User: The target is a toprim domain-containing protein from Enterocloster clostridioformis.

Target sequence: MLKFLKRTKNLYPSTMPLYICEAPIDAISLYELTHENAIYAAMGGLKPNVAFNIIQEFSTCKNGDSRNRRKIVIATDNDEPGNKFVESFPAPHERICSDLKDWNEDLFYLQ

Starting minibinder sequence: QKIMKAMRKLSKYQKKYLEKTGDAFIFNPKGSLKELVKKVIEFFEEIAKDPEAKKLLEKLKKLL

Predicted starting complex, target first:
């Protein structure tokens, strides 16, 4: 459920990317590593239906901004299941992954 | 640092909740890490039933 962002409504410009991670700590760690002004999401696992619902919630087409599609970045773990999820994901997307297994491992390695 | 270590421990309870419900965890960081952590605490206080998760939430509050 999109609990604490749904109440602020669609104030997110189309230039703001959407990062989709597996676990909440991965999404938080990615933010701590990049400090990028973006939408960060965690599916709670490798769940294509949840990813699709997140993408639709932040779709720019609903706000009349059909010319500027939001950049969708799949940021699942750097392991076989996480990489396979990206390879099979049916919607347009980009891919980034951590150097280690996940973003939280990368964050703790740098500290 | 200490906040992120506590958040790491809390994350497995968050993951279990999301797995069970099919929900997603979503944020846009417009403030400090403290403000983000406050919102995470508010969200999970309403749903946390596990005594260990409740202890972790109280620890996070003290670290703020």
């Amino acid at each position: 459920m999109l609990k604490f962002l749904k109440r602020t409504k669609n104030l997110y410009p189309s230039t703001m990317p959407l990062y989709i991670c597996e676990a909440p700590i991965d999404a938080i760690s990615l933010y701590e590593l990049t400090h990028e002004n973006a939408i960060y999401a965690a599916m709670g696992g490798l769940k294509p239906n949840v990813a699709f619902n997140i993408i639709q919630e932040f779709s720019t087409c609903k706000n009349g901004d059909s010319r500027n599609r939001r950049k969708i970045v799949i940021a699942t773990d750097n392991d076989e299941p996480g990489n396979k999820f990206v390879e099979s994901f049916p919607a347009p997307h980009e891919r980034i992954c951590s150097d280690l297994k996940d973003w939280n491992e990368d964050l703790f390695y740098l500290q | 640092q200490k906040i992120m270590k506590a958040m790491r421990k809390l994350s497995k309870y968050q993951k279990k909740y999301l797995e069970k419900t099919g929900d997603a965890f979503i944020f846009n960081p417009k403030g400090s890490l403290k403000e983000l952590v406050k919102k995470v605490i508010e969200f999970f206080e309403e749903i946390a039933k596990d005594p260990e998760a409740k202890k972790l939430l109280e620890k996070l509050k003290k670290l703020l």

Everything said here about structures and binding comes from computational prediction, not measurement.

In the binder's first helix, R8 hydrogen-bonds to target N104, packs against N104 and F108, and forms a salt bridge with E105. What does R8I do?

Advisor: This design is expected to be a weaker binder than the starting sequence, which remains the reference. Isoleucine rests against target I25 and N104, but the hydrogen bond, salt bridge and F108 contact are gone. A short hydrocarbon side chain probably cannot replace arginine's reach and charge.

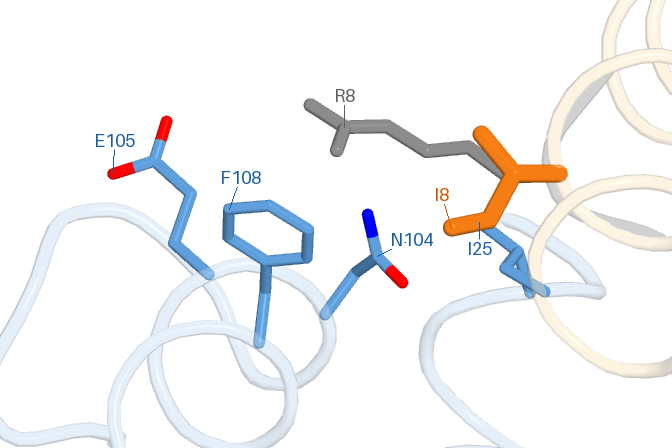
R8I beside target I25, N104, E105 and F108, with the old side chain gray, the new one orange and target residues blue. These views use one predicted model apiece and draw its polar contacts as dashes; the text counts only contacts that most of the models share.

User: F25, in the binder's strand, packs against target F4, P24, I28 and A42, and its backbone hydrogen-bonds to that of A42. What about F25Q?

Advisor: The mutation is predicted to be very harmful. No reliable bound arrangement emerges, so there are no new contacts to describe. Polar glutamine is probably a poor substitute for an aromatic ring among these nonpolar residues.

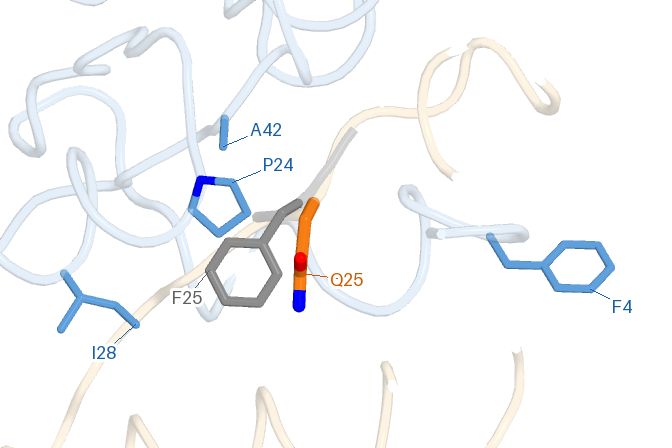
F25Q with target F4, P24, I28 and A42.

User: Binder D23, in the loop before the strand, lies against target M1. How does D23Q fare?

Advisor: It is predicted to bind more weakly. Glutamine only grazes target M1, F4 and M43, while binder F25 loses its packing on A42, and binder F27 and K39 lose target F4. The shorter aspartate may help position the neighboring strand.

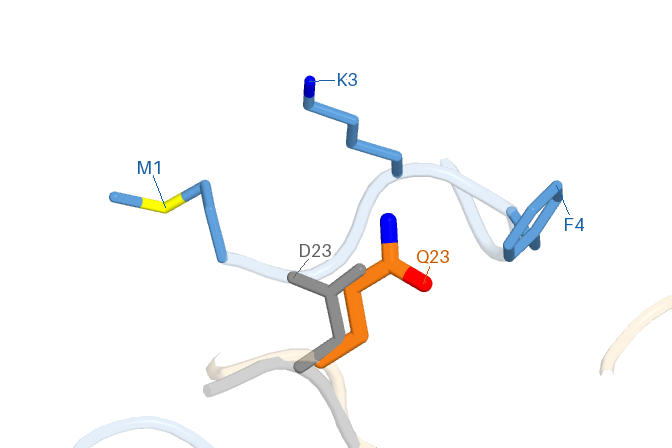
D23Q near target M1, K3 and F4.

User: N28, in the binder's strand, touches target L5 and Y12 and hydrogen-bonds to N37 and the backbone of A38. What happens with N28P?

Advisor: A much weaker binder is expected, and the prediction settles on no dependable complex. Proline lacks a backbone NH and restricts the chain's shape, which probably disrupts the strand where it lies along the target.

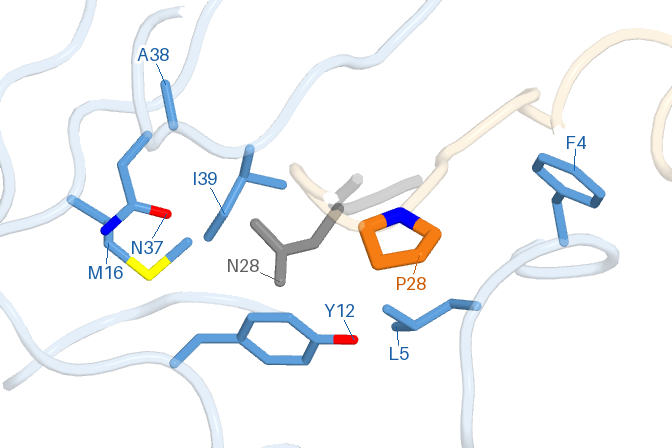
N28P amid target L5, Y12, N37, A38 and I39.

User: Suppose R8I is combined with L18M. Besides R8's contacts with target N104, E105 and F108, this involves L18 in the first helix, which packs on target P24 and G44 and hydrogen-bonds to K47 through its backbone.

Advisor: Together they are predicted to be harmful. M18 keeps leucine's contacts and adds target M43, and I8 touches I25, N104 and F108 without arginine's polar bonds. Since R8I is unfavorable alone, it may explain the loss; the effect of L18M itself is unclear.

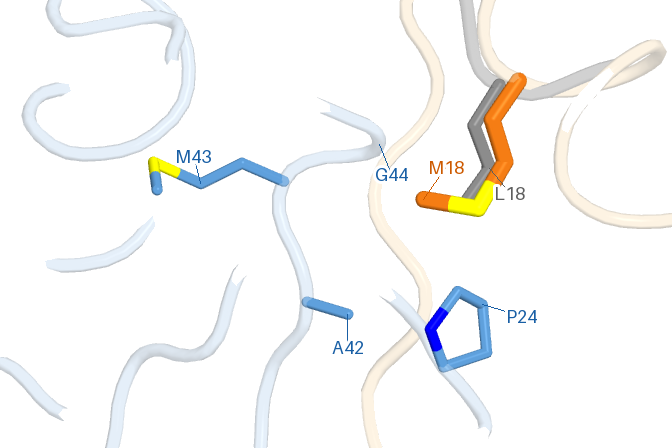
L18M with target P24, A42, M43 and G44.

User: E19, also in the binder's first helix, only brushes target G44 and K47. And E19I?

Advisor: The design is predicted to bind far more weakly. I19 packs against target K47 and makes a backbone hydrogen bond to it, and binder K15 gains a salt bridge with D77. However, binder M4 loses target I28, F27 loses F4, and N28 loses its bond to N37. Removing a negative charge near a lysine may matter, but the contacts do not clearly explain so large a drop.

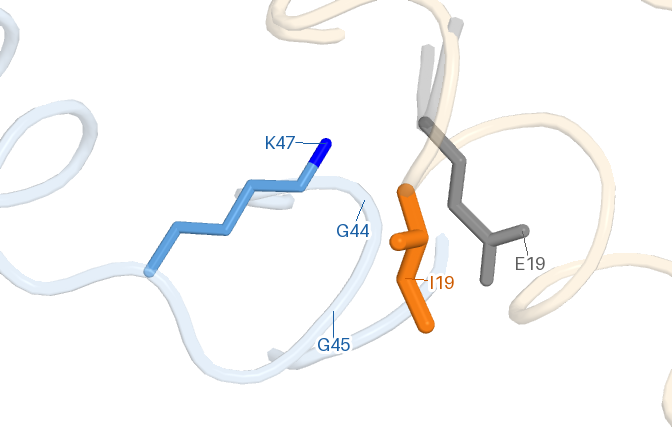
E19I next to target G44, G45 and K47.

User: Y17, in the same helix, has no lasting contact with the target. What is the prediction for Y17H?

Advisor: This is expected to be a stronger binder, and it becomes the reference. Histidine makes no lasting contact either. Elsewhere, binder M4 gains target Q111 and loses I28, and M7 gains S29 and L107. Binder R8 loses its hydrogen bond to N104, and Q14 leaves P24. The benefit seems indirect, perhaps from how the helix sits.

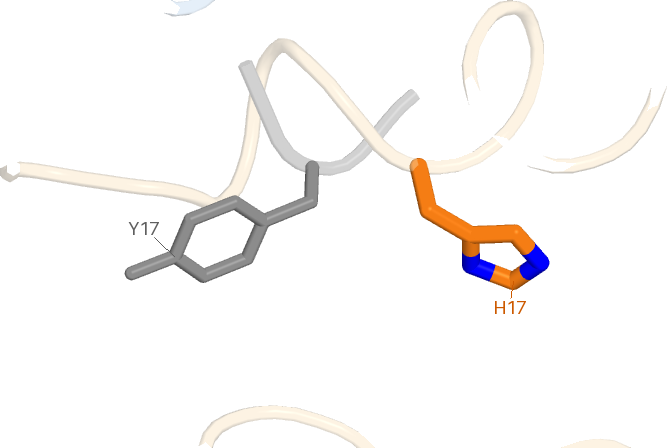
Y17H, with the old binder laid onto the new pose and no target residue close enough to draw.

User: With H17 in place, binder D23 still rests on target M1. What does D23K do?

Advisor: Binding is predicted to be weaker than for the reference. Lysine merely skims target M43, binder M4 loses L107 and Q111, and M7 loses S29. Glutamine and lysine are both longer than aspartate and lack its negative charge, so either property could matter in this loop.

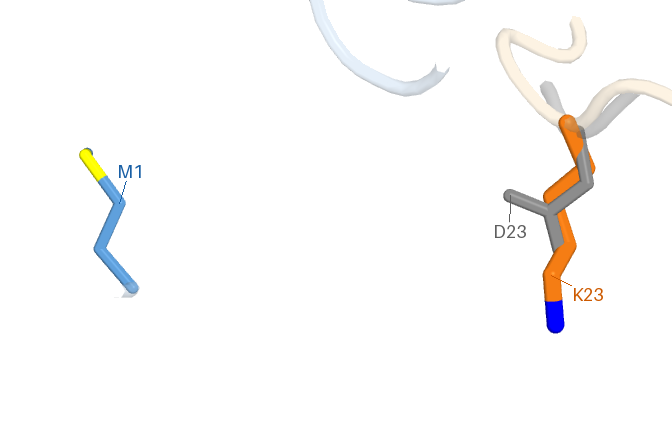
D23K near target M1.

User: In the reference, binder N28 now touches just target Y12. How about N28V?

Advisor: The mutation is predicted to be helpful, so V28 joins H17 in the reference. Valine packs against target Y12 and I39, and the binder shifts: M4 returns to I28 in place of L107 and Q111, K5 meets F108, and R8 meets I25. Valine favors strand geometry and suits these hydrophobic neighbors, which probably helps, particularly as asparagine was no longer making its hydrogen bonds.

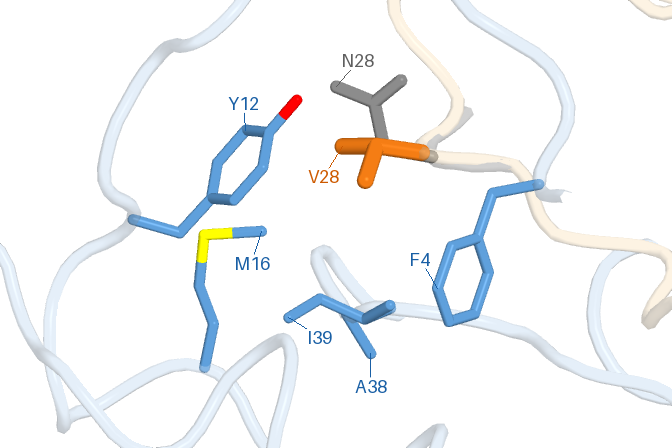
N28V with target F4, Y12, M16, A38 and I39.

User: L36, in the binder's second helix, packs against target I28. What follows from L36N?

Advisor: A far weaker binder is expected. Asparagine loses target I28 and hardly reaches Y31, while binder F27 loses A27 and R8 loses I25. A polar amide probably leaves a gap in the hydrophobic packing around target I28.

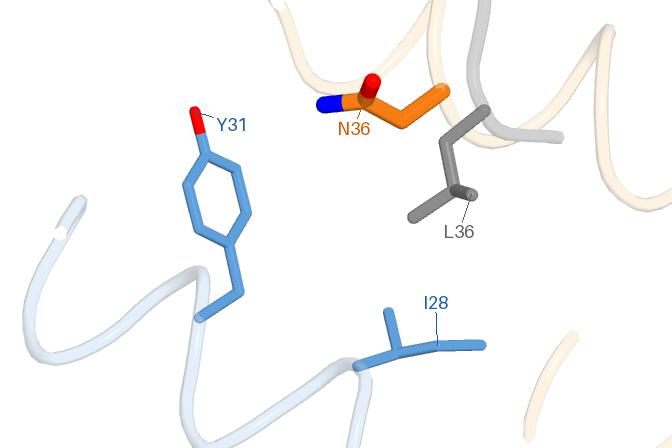
L36N beside target I28 and Y31.

User: M7, in the binder's first helix, makes only glancing contact with target I25 and I28. What about M7F?

Advisor: It is predicted to be very harmful. The ring packs against both isoleucines, but binder R8 loses target I25 and S11 loses its hydrogen bond to the I25 backbone. The rigid ring may fit less easily than flexible methionine, unsettling the helix.

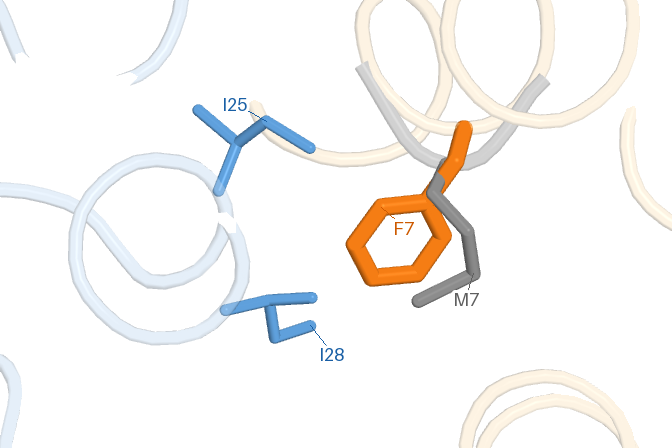
M7F with target I25 and I28.

User: Consider Q1N with F27M. Q1, at the binder's tip, has no persistent target contact. F27, in the strand, packs on target A27, I28, Y31 and Y40 and pairs its backbone with Y40.

Advisor: This design is predicted to bind much more weakly. N1 just brushes target F108. M27 keeps the backbone pairing and the packing on I28, Y31 and Y40, but loses A27. The missing ring is a plausible cause, though this design cannot separate the mutations.

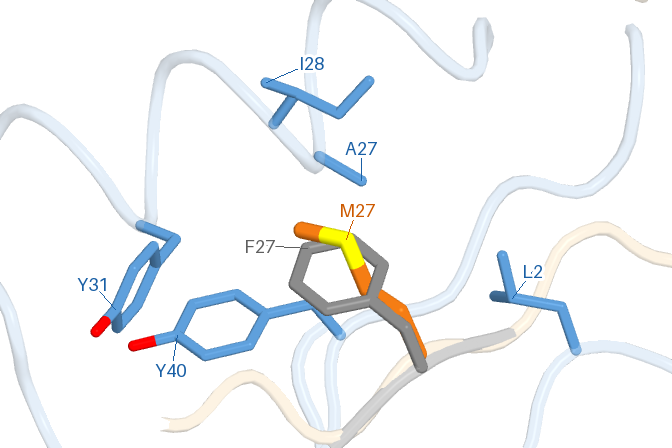
F27M among target A27, I28, Y31 and Y40.

User: Binder K5, in the first helix, packs on target F108, and P29, at the end of the strand, packs on target Y31 and Y40. How do K5R and P29G fare together?

Advisor: Tighter binding is predicted, and both mutations enter the reference. R5 has only faint contact with target F108, while G29 forms a backbone hydrogen bond with A38. Binder I26 also pairs with the backbone of target L5, the K30 backbone bonds to Y31, and M4 regains L107, although V28 loses I39. Glycine supplies the NH and flexibility that proline lacks, plausibly extending the strand pairing, but neither mutation is tested alone.

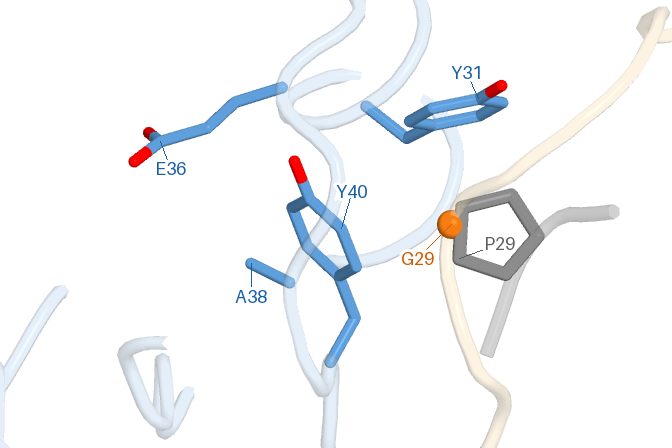
P29G with target Y31, E36, A38 and Y40.

User: Binder F27 now packs on target L5 as well as A27, I28, Y31 and Y40, still pairing with the Y40 backbone. What does F27M do by itself?

Advisor: The design is expected to be a much weaker binder. Methionine keeps target I28, Y31 and the Y40 contacts but loses L5 and A27. The bonds from binder I26 to target L5 and from K30 to Y31 also disappear. The broad ring probably fills this pocket and steadies the strand in a way methionine cannot.

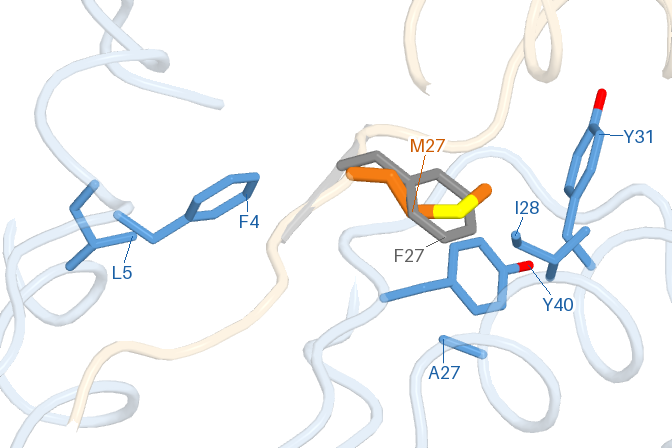
F27M surrounded by target L5, A27, I28, Y31 and Y40.

User: Binder Q14, in the first helix, lies against target P24, and L36 against target I28. What about Q14Y with L36F?

Advisor: The pair is predicted to be very harmful. Y14 only grazes target K3 and P24. F36 keeps I28 and adds Y31, but binder L33 loses E32. Either ring could be too bulky for its place, and their effects cannot be told apart.

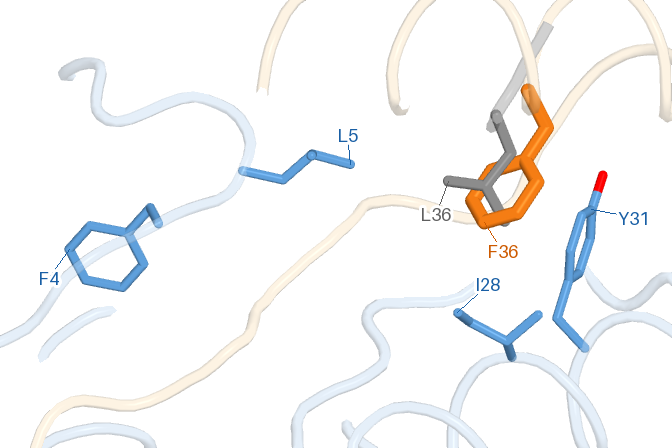
L36F with target F4, L5, I28 and Y31.

User: In the binder's second helix, L33 packs on target E32 and L36 on target I28. What happens with L33F and L36P?

Advisor: Far weaker binding is predicted. Both new residues keep those partners, yet in the first helix R8 loses target I25, S11 loses its bond to the I25 backbone, and K15 loses G44. Proline may distort the second helix and disturb the fold, though L33F could also contribute.

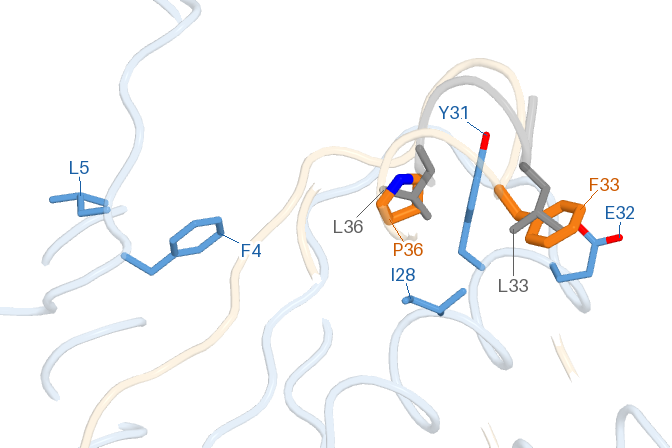
L33F and L36P near target I28, Y31 and E32.

User: Binder V28 rests against target Y12. How does V28E compare?

Advisor: It is expected to be a much weaker binder. Glutamate keeps target Y12, adds M16 and hydrogen-bonds to N37, as does the backbone of binder G29. These added contacts do not explain the drop; partly burying a charge and giving up valine's preference for strands may outweigh them.

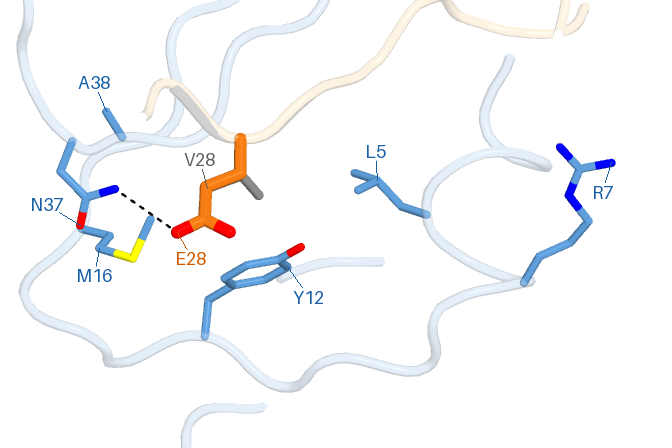
V28E with target L5, Y12, M16, N37 and A38.

User: Binder M7 still only skims target I25 and I28. What does M7F do in the present reference?

Advisor: Here it is predicted to be harmful, though less severely than before. The ring packs against target P24, I25 and I28, but binder I26 loses its backbone bond to target L5, and F27 loses its packing there. Again, extra bulk seems to cost contacts elsewhere.

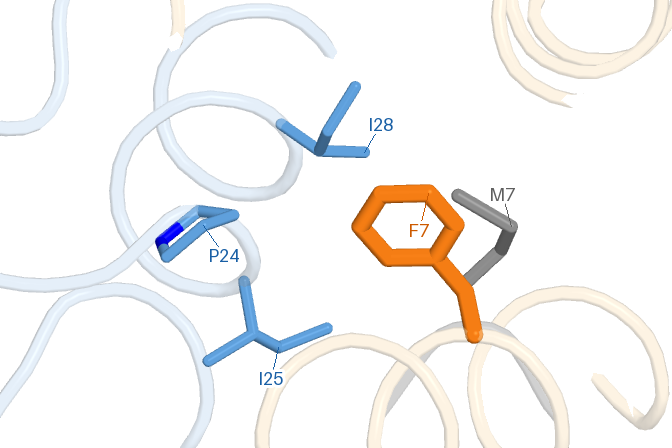
M7F beside target P24, I25 and I28.

User: Which design is best overall, and what does this target want from a binder?

Advisor: The best carries K5R, Y17H, N28V and P29G. It is predicted to bind much more tightly than the starting design, with a confidently modelled interface.

Final sequence: QKIMRAMRKLSKYQKKHLEKTGDAFIFVGKGSLKELVKKVIEFFEEIAKDPEAKKLLEKLKKLL

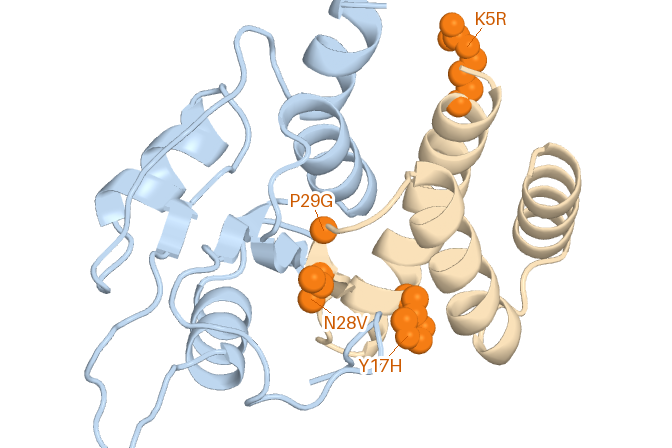
The whole final complex, with the target pale blue, the binder pale orange and side chains that differ from the start as orange spheres.

The predictions favor a binder strand whose backbone pairs with the target: F25 with A42, I26 with L5, F27 with Y40 and G29 with A38. They favor aromatic rings at binder positions 25 and 27, flanking target I28, and a small, uncharged, strand-forming residue such as valine at 28, against target Y12. Glycine at 29 looks suitable, although its support comes only in combination with K5R.

In the binder's helices, the favored design has M4 against target I28, L107 and F108, S11 bonded to the I25 backbone, L18 on P24 and G44, and L36 on I28. Arginine is preferred over isoleucine at 8, and histidine over tyrosine at 17 despite making no steady contact. D23 and E19 also fare better than the replacements tried.

The predictions argue against polar side chains at binder positions 25 and 36, methionine at 27, proline or glutamate at 28, and phenylalanine at 7. They favor preserving the strand pairing and the hydrophobic fit around target I25 and I28 over simply adding contacts.